# Tuning a nanobody against a Rhodococcus nucleotidyltransferase domain

The target is a nucleotidyltransferase domain-containing protein from Rhodococcus, and the binder is a 122-residue nanobody.

Target sequence: MTGDPEIEHHSGKPRTADTDRLLAVLAAHRSGLRDLAHTYCARDIHVFGSVARGDAGPRSDIDLLASFNGPDYEQLMAMLGFAEQLTELLGVAVDVIARELSVDFVPGPTIALEM

Starting nanobody: ELQLVESGGGLVQAGGSLTVSCAASGRTSNILMMAWSRQAPGKERELVAGINNAGNTNYADTVKGRFTISRDNAKNTLYLQMNSLKPEDTAMYYCAALERNPELGPKVRGYWGQGTQVTVSG

The predicted pose of the binder on its target:
Amino acid sequence: MTGDPEIEHHSGKPRTADTDRLLAVLAAHRSGLRDLAHTYCARDIHVFGSVARGDAGPRSDIDLLASFNGPDYEQLMAMLGFAEQLTELLGVAVDVIARELSVDFVPGPTIALEM
Amino acid sequence: ELQLVESGGGLVQAGGSLTVSCAASGRTSNILMMAWSRQAPGKERELVAGINNAGNTNYADTVKGRFTISRDNAKNTLYLQMNSLKPEDTAMYYCAALERNPELGPKVRGYWGQGTQVTVSG
Repeated sequence: MTGDPEIEHHSGKPRTADTDRLLAVLAAHRSGLRDLAHTYCARDIHVFGSVARGDAGPRSDIDLLASFNGPDYEQLMAMLGFAEQLTELLGVAVDVIARELSVDFVPGPTIALEM
Repeated sequence: ELQLVESGGGLVQAGGSLTVSCAASGRTSNILMMAWSRQAPGKERELVAGINNAGNTNYADTVKGRFTISRDNAKNTLYLQMNSLKPEDTAMYYCAALERNPELGPKVRGYWGQGTQVTVSG
């Protein structure tokens, strides 16, 4: 094996230090993230965007894709509330996309969050 | 980026009426739905009313028959007409929007406004 497969799939560049930092922040807060996911009924949570691509910078958000319960407006409220509480928990800006509100969205590379 | 600015809040007498507004600016061409939420002191935010691009509306049970959501697409402005106000309607009222970013495919994004205070006395 000549190197990390994700680096070759993503232009052959190594992951940035900011990517590693943001992944470590997620790992350090696993239990709080699990508790908030339970509170908001967020399921099947995946990281996408710059963190998943490995090209995050100093000001990058953490982007999450998740499924929620209920009709569209309930999902909108849950995804916004979850993002707000995660931002407070992690100390880093978090965006959340409700999968069912964006059925045609293809996020590119993703990293599943083990809960 | 999409920006949401609420206005029209204030002090109103119980039984009175008030309209709050939310002006959307910036990247407004792809707003899929808008909603009003509210947060009273010491409580969680709750959905009040929503409206989608087809004009379909949804209301919380606590406001049905008293509140009306509407949207002026030409002005990108969301309205909430509140009638028969009660002290328990006292809250910060927030506008929310779901937007699709066409440059990244069908990716959607949610936004809050900063809120406008409604206080119902008596």

The site on the target combines a helical stretch from D72 to E84, strand residues D63, D95 and I97, the loop residue F48, and the segment from L101 to V106. Numbering runs sequentially along each chain, not by an antibody scheme.

Every structure and outcome here is a prediction, with no measured affinity behind it. Each variant is built from the best design so far, the incumbent, and compared with it.

## Variant 1: L98V, R109K and G110Y

All three changes fall in the binder's CDR3. L98 rests on target L76 and L101, R109 forms salt bridges with target D61 and D95, and G110 grazes target M79 and L80.

Together they are predicted to make the nanobody bind far worse. The variant has no reliable pose, so any explanation is an inference: valine may fall short of the target's leucines, and tyrosine may not fit where glycine sits.

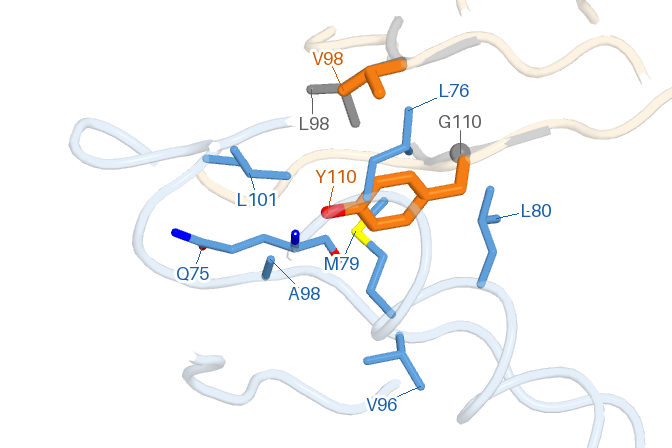
G110Y and L98V laid onto the incumbent's pose near target L76, M79, L80 and L101, with old side chains gray, new ones orange and target residues blue. Here and below, any dashes link polar atoms that lie close in one sampled model; the discussion ignores those that don't recur across predictions.

## Variant 2: N58G, L98Q and P106L

In the binder's CDR2, N58 lies against target Y73. In CDR3, L98 meets target L76 and L101, and P106 meets target D104 and F105.

As a variant of the incumbent, this is a far weaker predicted binder, and its placement is uncertain. A polar glutamine between two leucines is a plausible cost, though the other changes may contribute.

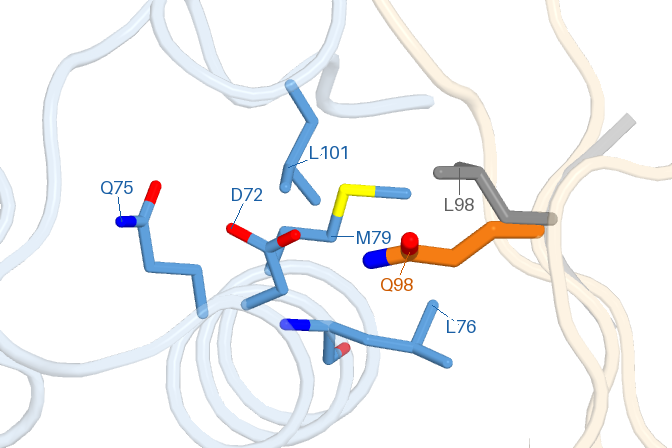
L98Q laid onto the incumbent's pose beside target L76, M79 and L101.

## Variant 3: M33Y and P106F

Two aromatic rings enter the binder. One replaces CDR1's M33, which nestles against target D72, Y73 and L76, and the other replaces P106 beside target D104 and F105.

Adding them is expected to make binding much weaker. No dependable pose emerges, but a rigid ring may fit poorly in a space that flexible methionine can follow.

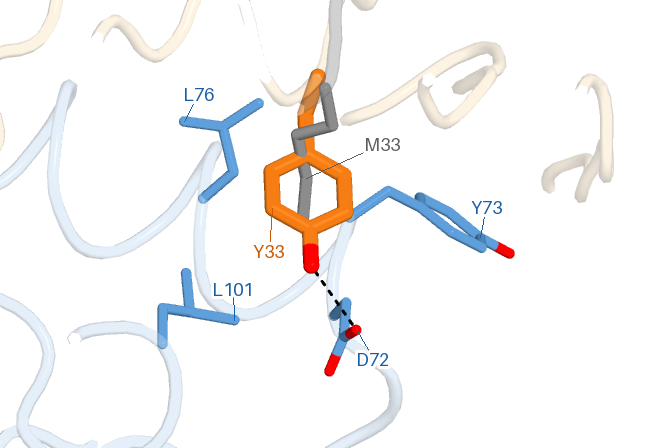
M33Y beside target D72, Y73, L76 and L101.

## Variant 4: I51T, L98V and G110E

The binder's I51, in CDR2, only brushes target Y73. L98 sits on target L76 and L101, with G110 close to target M79 and L80.

These changes greatly weaken predicted binding and leave the pose unresolved. Glutamate would bring a charge to a greasy patch just as valine withdraws some hydrophobic cover.

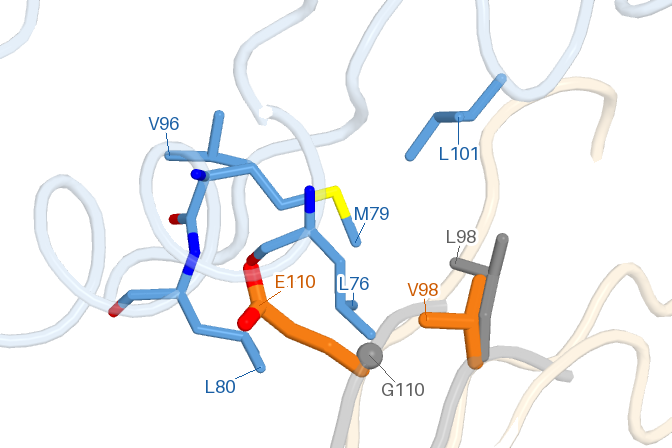
L98V and G110E laid onto the incumbent's pose near target L76, M79, L80 and L101.

## Variant 5: M33L and R109Y

Leucine replaces the binder's M33 next to target D72, Y73 and L76. Tyrosine replaces R109, the partner of target D61 and D95.

The pair is predicted to make the nanobody bind worse. Tyrosine cannot form salt bridges and leucine branches where methionine does not, but without a trustworthy pose the cause stays open.

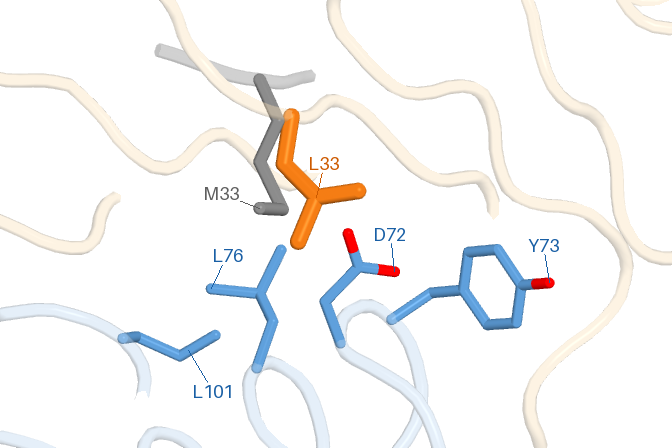
M33L beside target D72, Y73 and L76.

## Variant 6: N56S, L98I and P106S

The binder's N56, in CDR2, makes a backbone hydrogen bond with target Y73. L98 touches target L76 and L101, and P106 touches target D104 and F105.

This variant is a weaker predicted binder than the incumbent, with no settled pose. Isoleucine is as greasy as leucine but branches nearer the backbone, so shape may matter at 98, unless the serines are responsible.

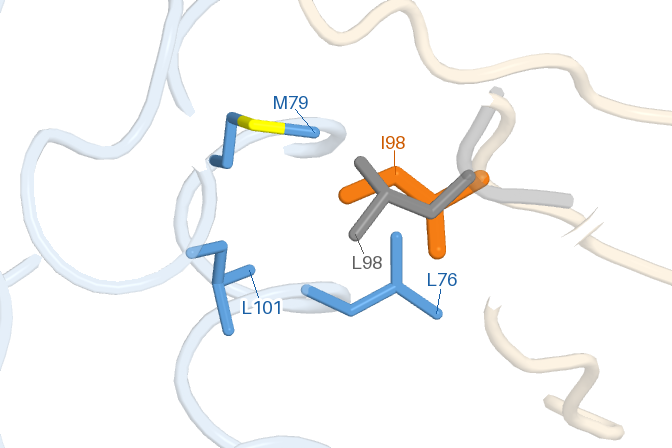
L98I beside target L76, M79 and L101.

## Variant 7: L104D and V108L

In the binder's CDR3, L104 has no lasting contact with the target, while V108 skims target I97, L101 and S102.

Adding both changes is expected to leave binding about the same, so the starting design remains the incumbent. L108 now presses on target L101 and S102 and makes a backbone hydrogen bond with S102, while binder D104 stays unengaged. Extra contacts need not improve a design.

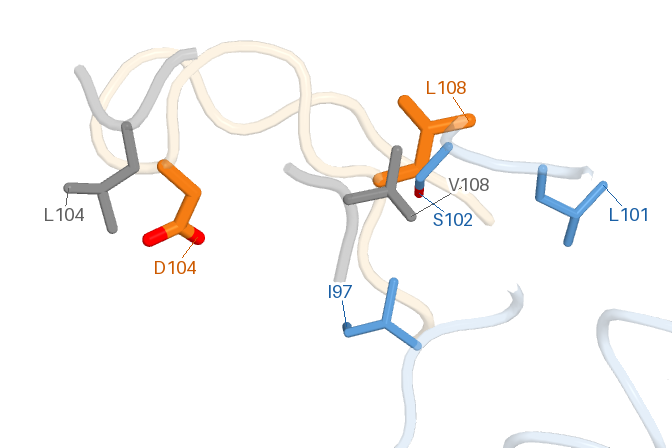
V108L and L104D with target I97, L101 and S102.

## Variant 8: L98D and V108W

Aspartate replaces the binder's L98 against target L76 and L101. Tryptophan replaces V108 near target I97, L101 and S102.

The combination sharply weakens predicted binding, and the nanobody cannot be placed with confidence. Burying a carboxylate among leucines is probably costly, and tryptophan may be too large for its spot.

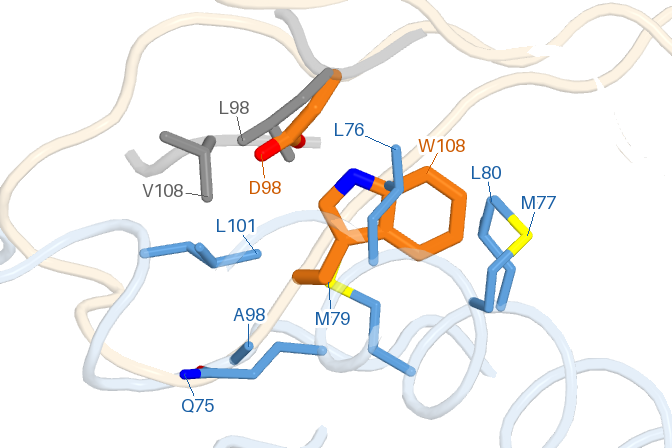
V108W and L98D laid onto the incumbent's pose near target L76, M79 and L101.

## Variant 9: M33L, P106N and K107R

The binder's M33 contacts target D72, Y73 and L76, and P106 contacts target D104 and F105. Next along CDR3, K107 lies across target F48, I97 and F105.

These changes are predicted to make the nanobody bind far better, and all three carry forward into a new incumbent.

R107 keeps lysine's packing and adds salt bridges with target D63 and D95. L33 keeps methionine's partners, N106 touches only target D104, and binder N52 loses its backbone hydrogen bond with target Y73. Arginine's broad charged tip, reaching both aspartates, offers a likely explanation, though it is not tested alone.

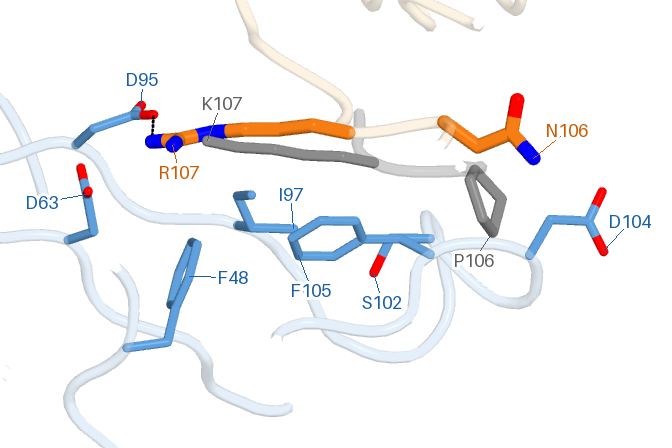
K107R and P106N with target F48, D63, D95, I97, D104 and F105.

## Variant 10: N56M and Y111N

The binder's N56 holds its backbone hydrogen bond with target Y73, and Y111, in CDR3, just reaches target L80.

As a variant of the new incumbent, this is a weaker predicted binder. M56 makes no stable contact, N111 still grazes L80, and binder S37 gains contact with target M77. The lost bond to Y73 may outweigh that gain.

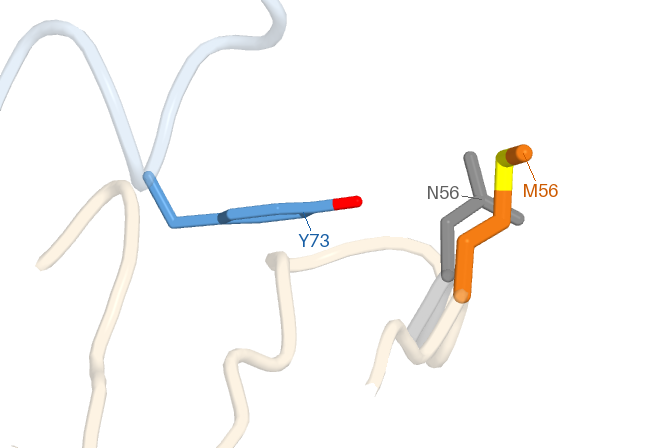
N56M near target Y73.

## Variant 11: L33Y and V108L

The binder's L33 sits against target D72, Y73 and L76. In this incumbent, V108 rests on target I97 and S102.

Adding these changes is expected to make binding much weaker, and no reliable pose results. Since V108L is tolerated in variant 7 and Y33 also appears in variant 3, suspicion falls on the tyrosine.

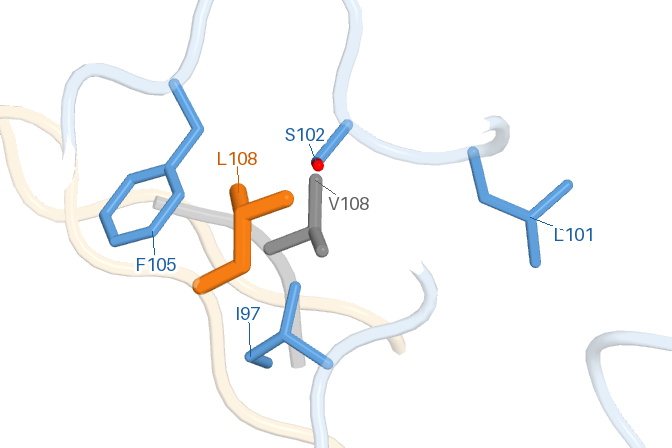
V108L beside target I97, L101, S102 and F105.

## Variant 12: A97Y and G110L

Two small residues in the binder's CDR3 grow. A97 lightly touches target L76, and G110 skims target L76, M79 and L80.

The changes greatly weaken predicted binding and leave the placement uncertain. Light contact need not mean spare room: these positions may have to stay small for the target helix to come close.

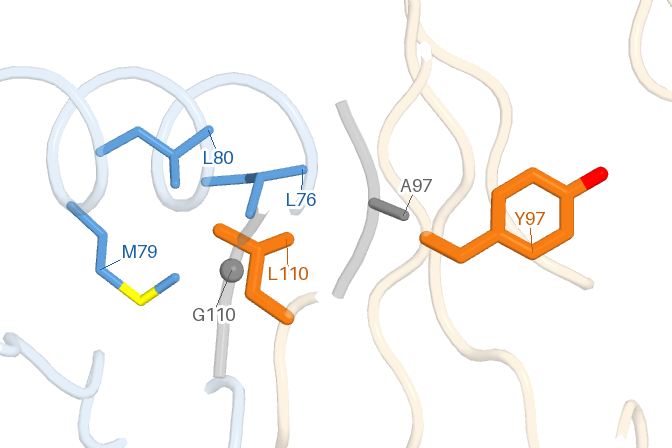
G110L and A97Y beside target L76, M79 and L80.

## Variant 13: L33F and L98Y

Two binder leucines become aromatic. L33 touches target D72, Y73 and L76, while L98 touches target L76, M79 and L101.

The pair is predicted to make the nanobody bind far worse. Yet both rings keep those partners, F33 also reaches target L101, and Y98 hydrogen-bonds to that residue's backbone.

Elsewhere, binder I51 and N52 gain backbone hydrogen bonds with target Y73 as N56 loses its own. Binder S37 picks up target M77, and R107 slips off target I97. The rings may shift the fit unfavorably, but the contacts do not explain so large a drop.

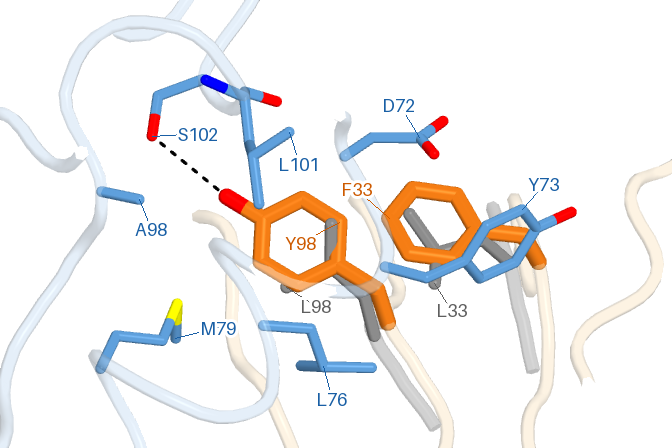
L98Y and L33F with target D72, Y73, L76, M79 and L101.

## Variant 14: N106G and V108P

These changes flank the binder's R107. N106 leans on target D104, and V108 on target I97 and S102.

The variant is a weaker predicted binder than the incumbent. G106 only brushes target F105, while P108 keeps valine's contacts and adds F105. Binder N56 loses its bond with target Y73, and L98 loses target M79. Glycine loosens a backbone and proline restricts it, so the loop may sit differently.

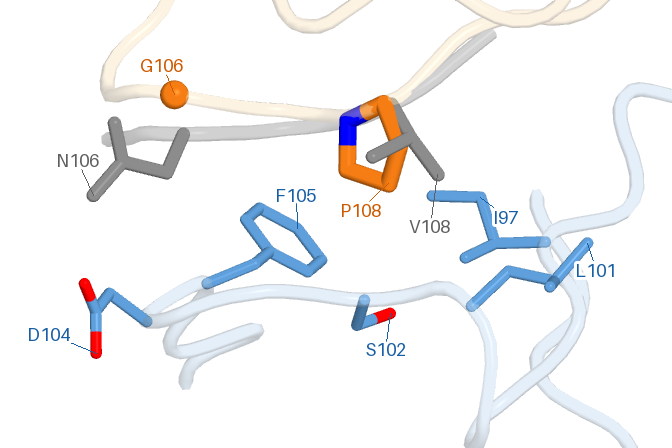
V108P and N106G with target I97, S102, D104 and F105.

## Variant 15: L33M and N58D

The binder's L33, against target D72, Y73 and L76, returns to methionine. N58, against target Y73, becomes the similarly shaped but charged aspartate.

Adding both is expected to make binding tighter, and this variant becomes the incumbent. Both positions keep their partners, while binder L47, in the framework, gains target E74, and N52 regains its backbone hydrogen bond with target Y73. That bond disappears in variant 9 when leucine arrives, so methionine may let CDR2 settle better. Aspartate's share cannot be separated.

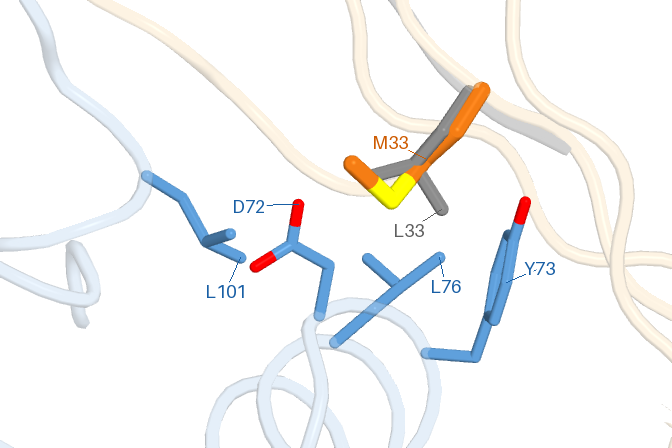
L33M beside target D72, Y73 and L76.

## Variant 16: N52S and G110L

The binder's N52 makes that backbone hydrogen bond with target Y73, and G110 lies close to target L76, M79 and L80.

These changes strongly weaken predicted binding, with no dependable pose. Every replacement of G110 accompanies a large loss, which suggests crowding against the helix, although none is made alone.

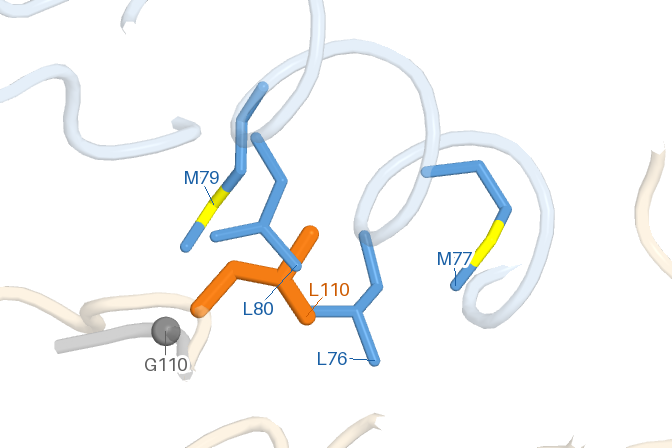
G110L laid onto the incumbent's pose near target L76, M77, M79 and L80.

## Variant 17: D58N, R107K and V108L

The binder's D58 touches target Y73, and V108 touches target I97 and S102. R107 lies on target F48, I97 and F105 while pairing with D63 and D95.

The three changes are predicted to make the nanobody bind far worse. N58 keeps Y73, and L108 adds target L101. K107 keeps its packing and the D63 salt bridge but loses D95. Read alongside variant 9, this points toward arginine's reach across both aspartates, though reverting position 58 may also cost something.

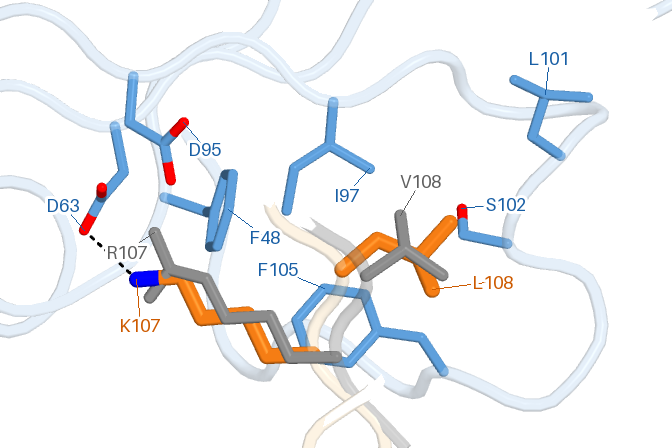
R107K and V108L with target F48, D63, D95, I97, L101 and F105.

## Variant 18: I51V and R109H

The binder's I51 grazes target Y73, and R109 forms a salt bridge with target D95.

The pair leaves predicted binding about as it is, so the incumbent stays. V51 makes a backbone hydrogen bond with Y73, H109 hardly touches D95, and binder R100 gains a salt bridge with target D104. Either the gains offset the loss, or the R109 bridge contributes little.

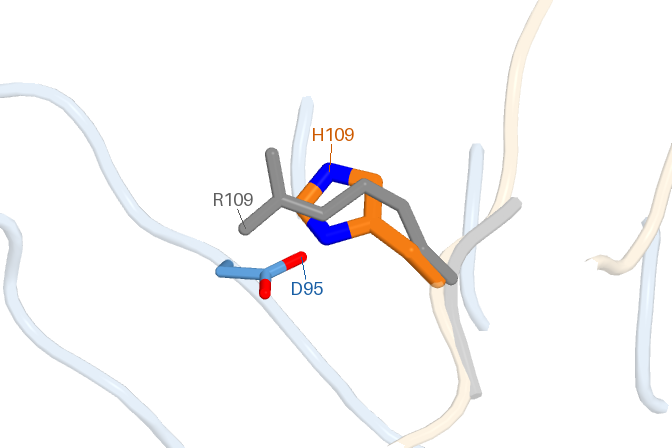
R109H near target D95.

## The best design

The overall best is variant 15, which differs from the start by N58D, P106N and K107R. It is predicted to bind far better than the start, with a confidently modelled interface.

Final sequence: ELQLVESGGGLVQAGGSLTVSCAASGRTSNILMMAWSRQAPGKERELVAGINNAGNTDYADTVKGRFTISRDNAKNTLYLQMNSLKPEDTAMYYCAALERNPELGNRVRGYWGQGTQVTVSG

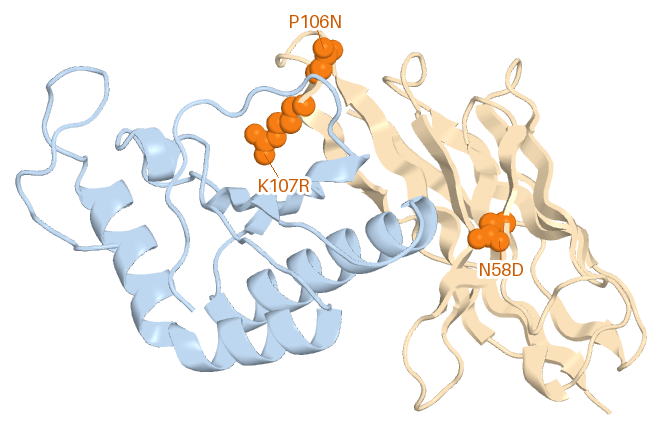
The final complex, with the target pale blue, the binder pale orange, and the N58D, P106N and K107R side chains as orange spheres.

## What this target wants from a binder

The predictions favor arginine at binder position 107, where one side chain can lie across target F48, I97 and F105 and pair with both D63 and D95. In the best design it is flanked by N106 and V108. Leucine at 108 can be tolerated but shows no benefit, and the R109 salt bridge appears replaceable in at least one setting.

Along the target helix, they favor hydrophobic side chains that match its shape. Binder M33 covers target D72, Y73 and L76, and L98 covers target L76, M79 and L101. The framework's L47 and W112, never varied, both meet target M77. Around target Y73, the favored CDR2 residues are compact and polar: N52, N56 and D58.

The predictions disfavor aromatic rings at 33, every tested replacement of L98, and added bulk at G110. Because the changes always come in groups, these repeated patterns are firmer guides than any single variant.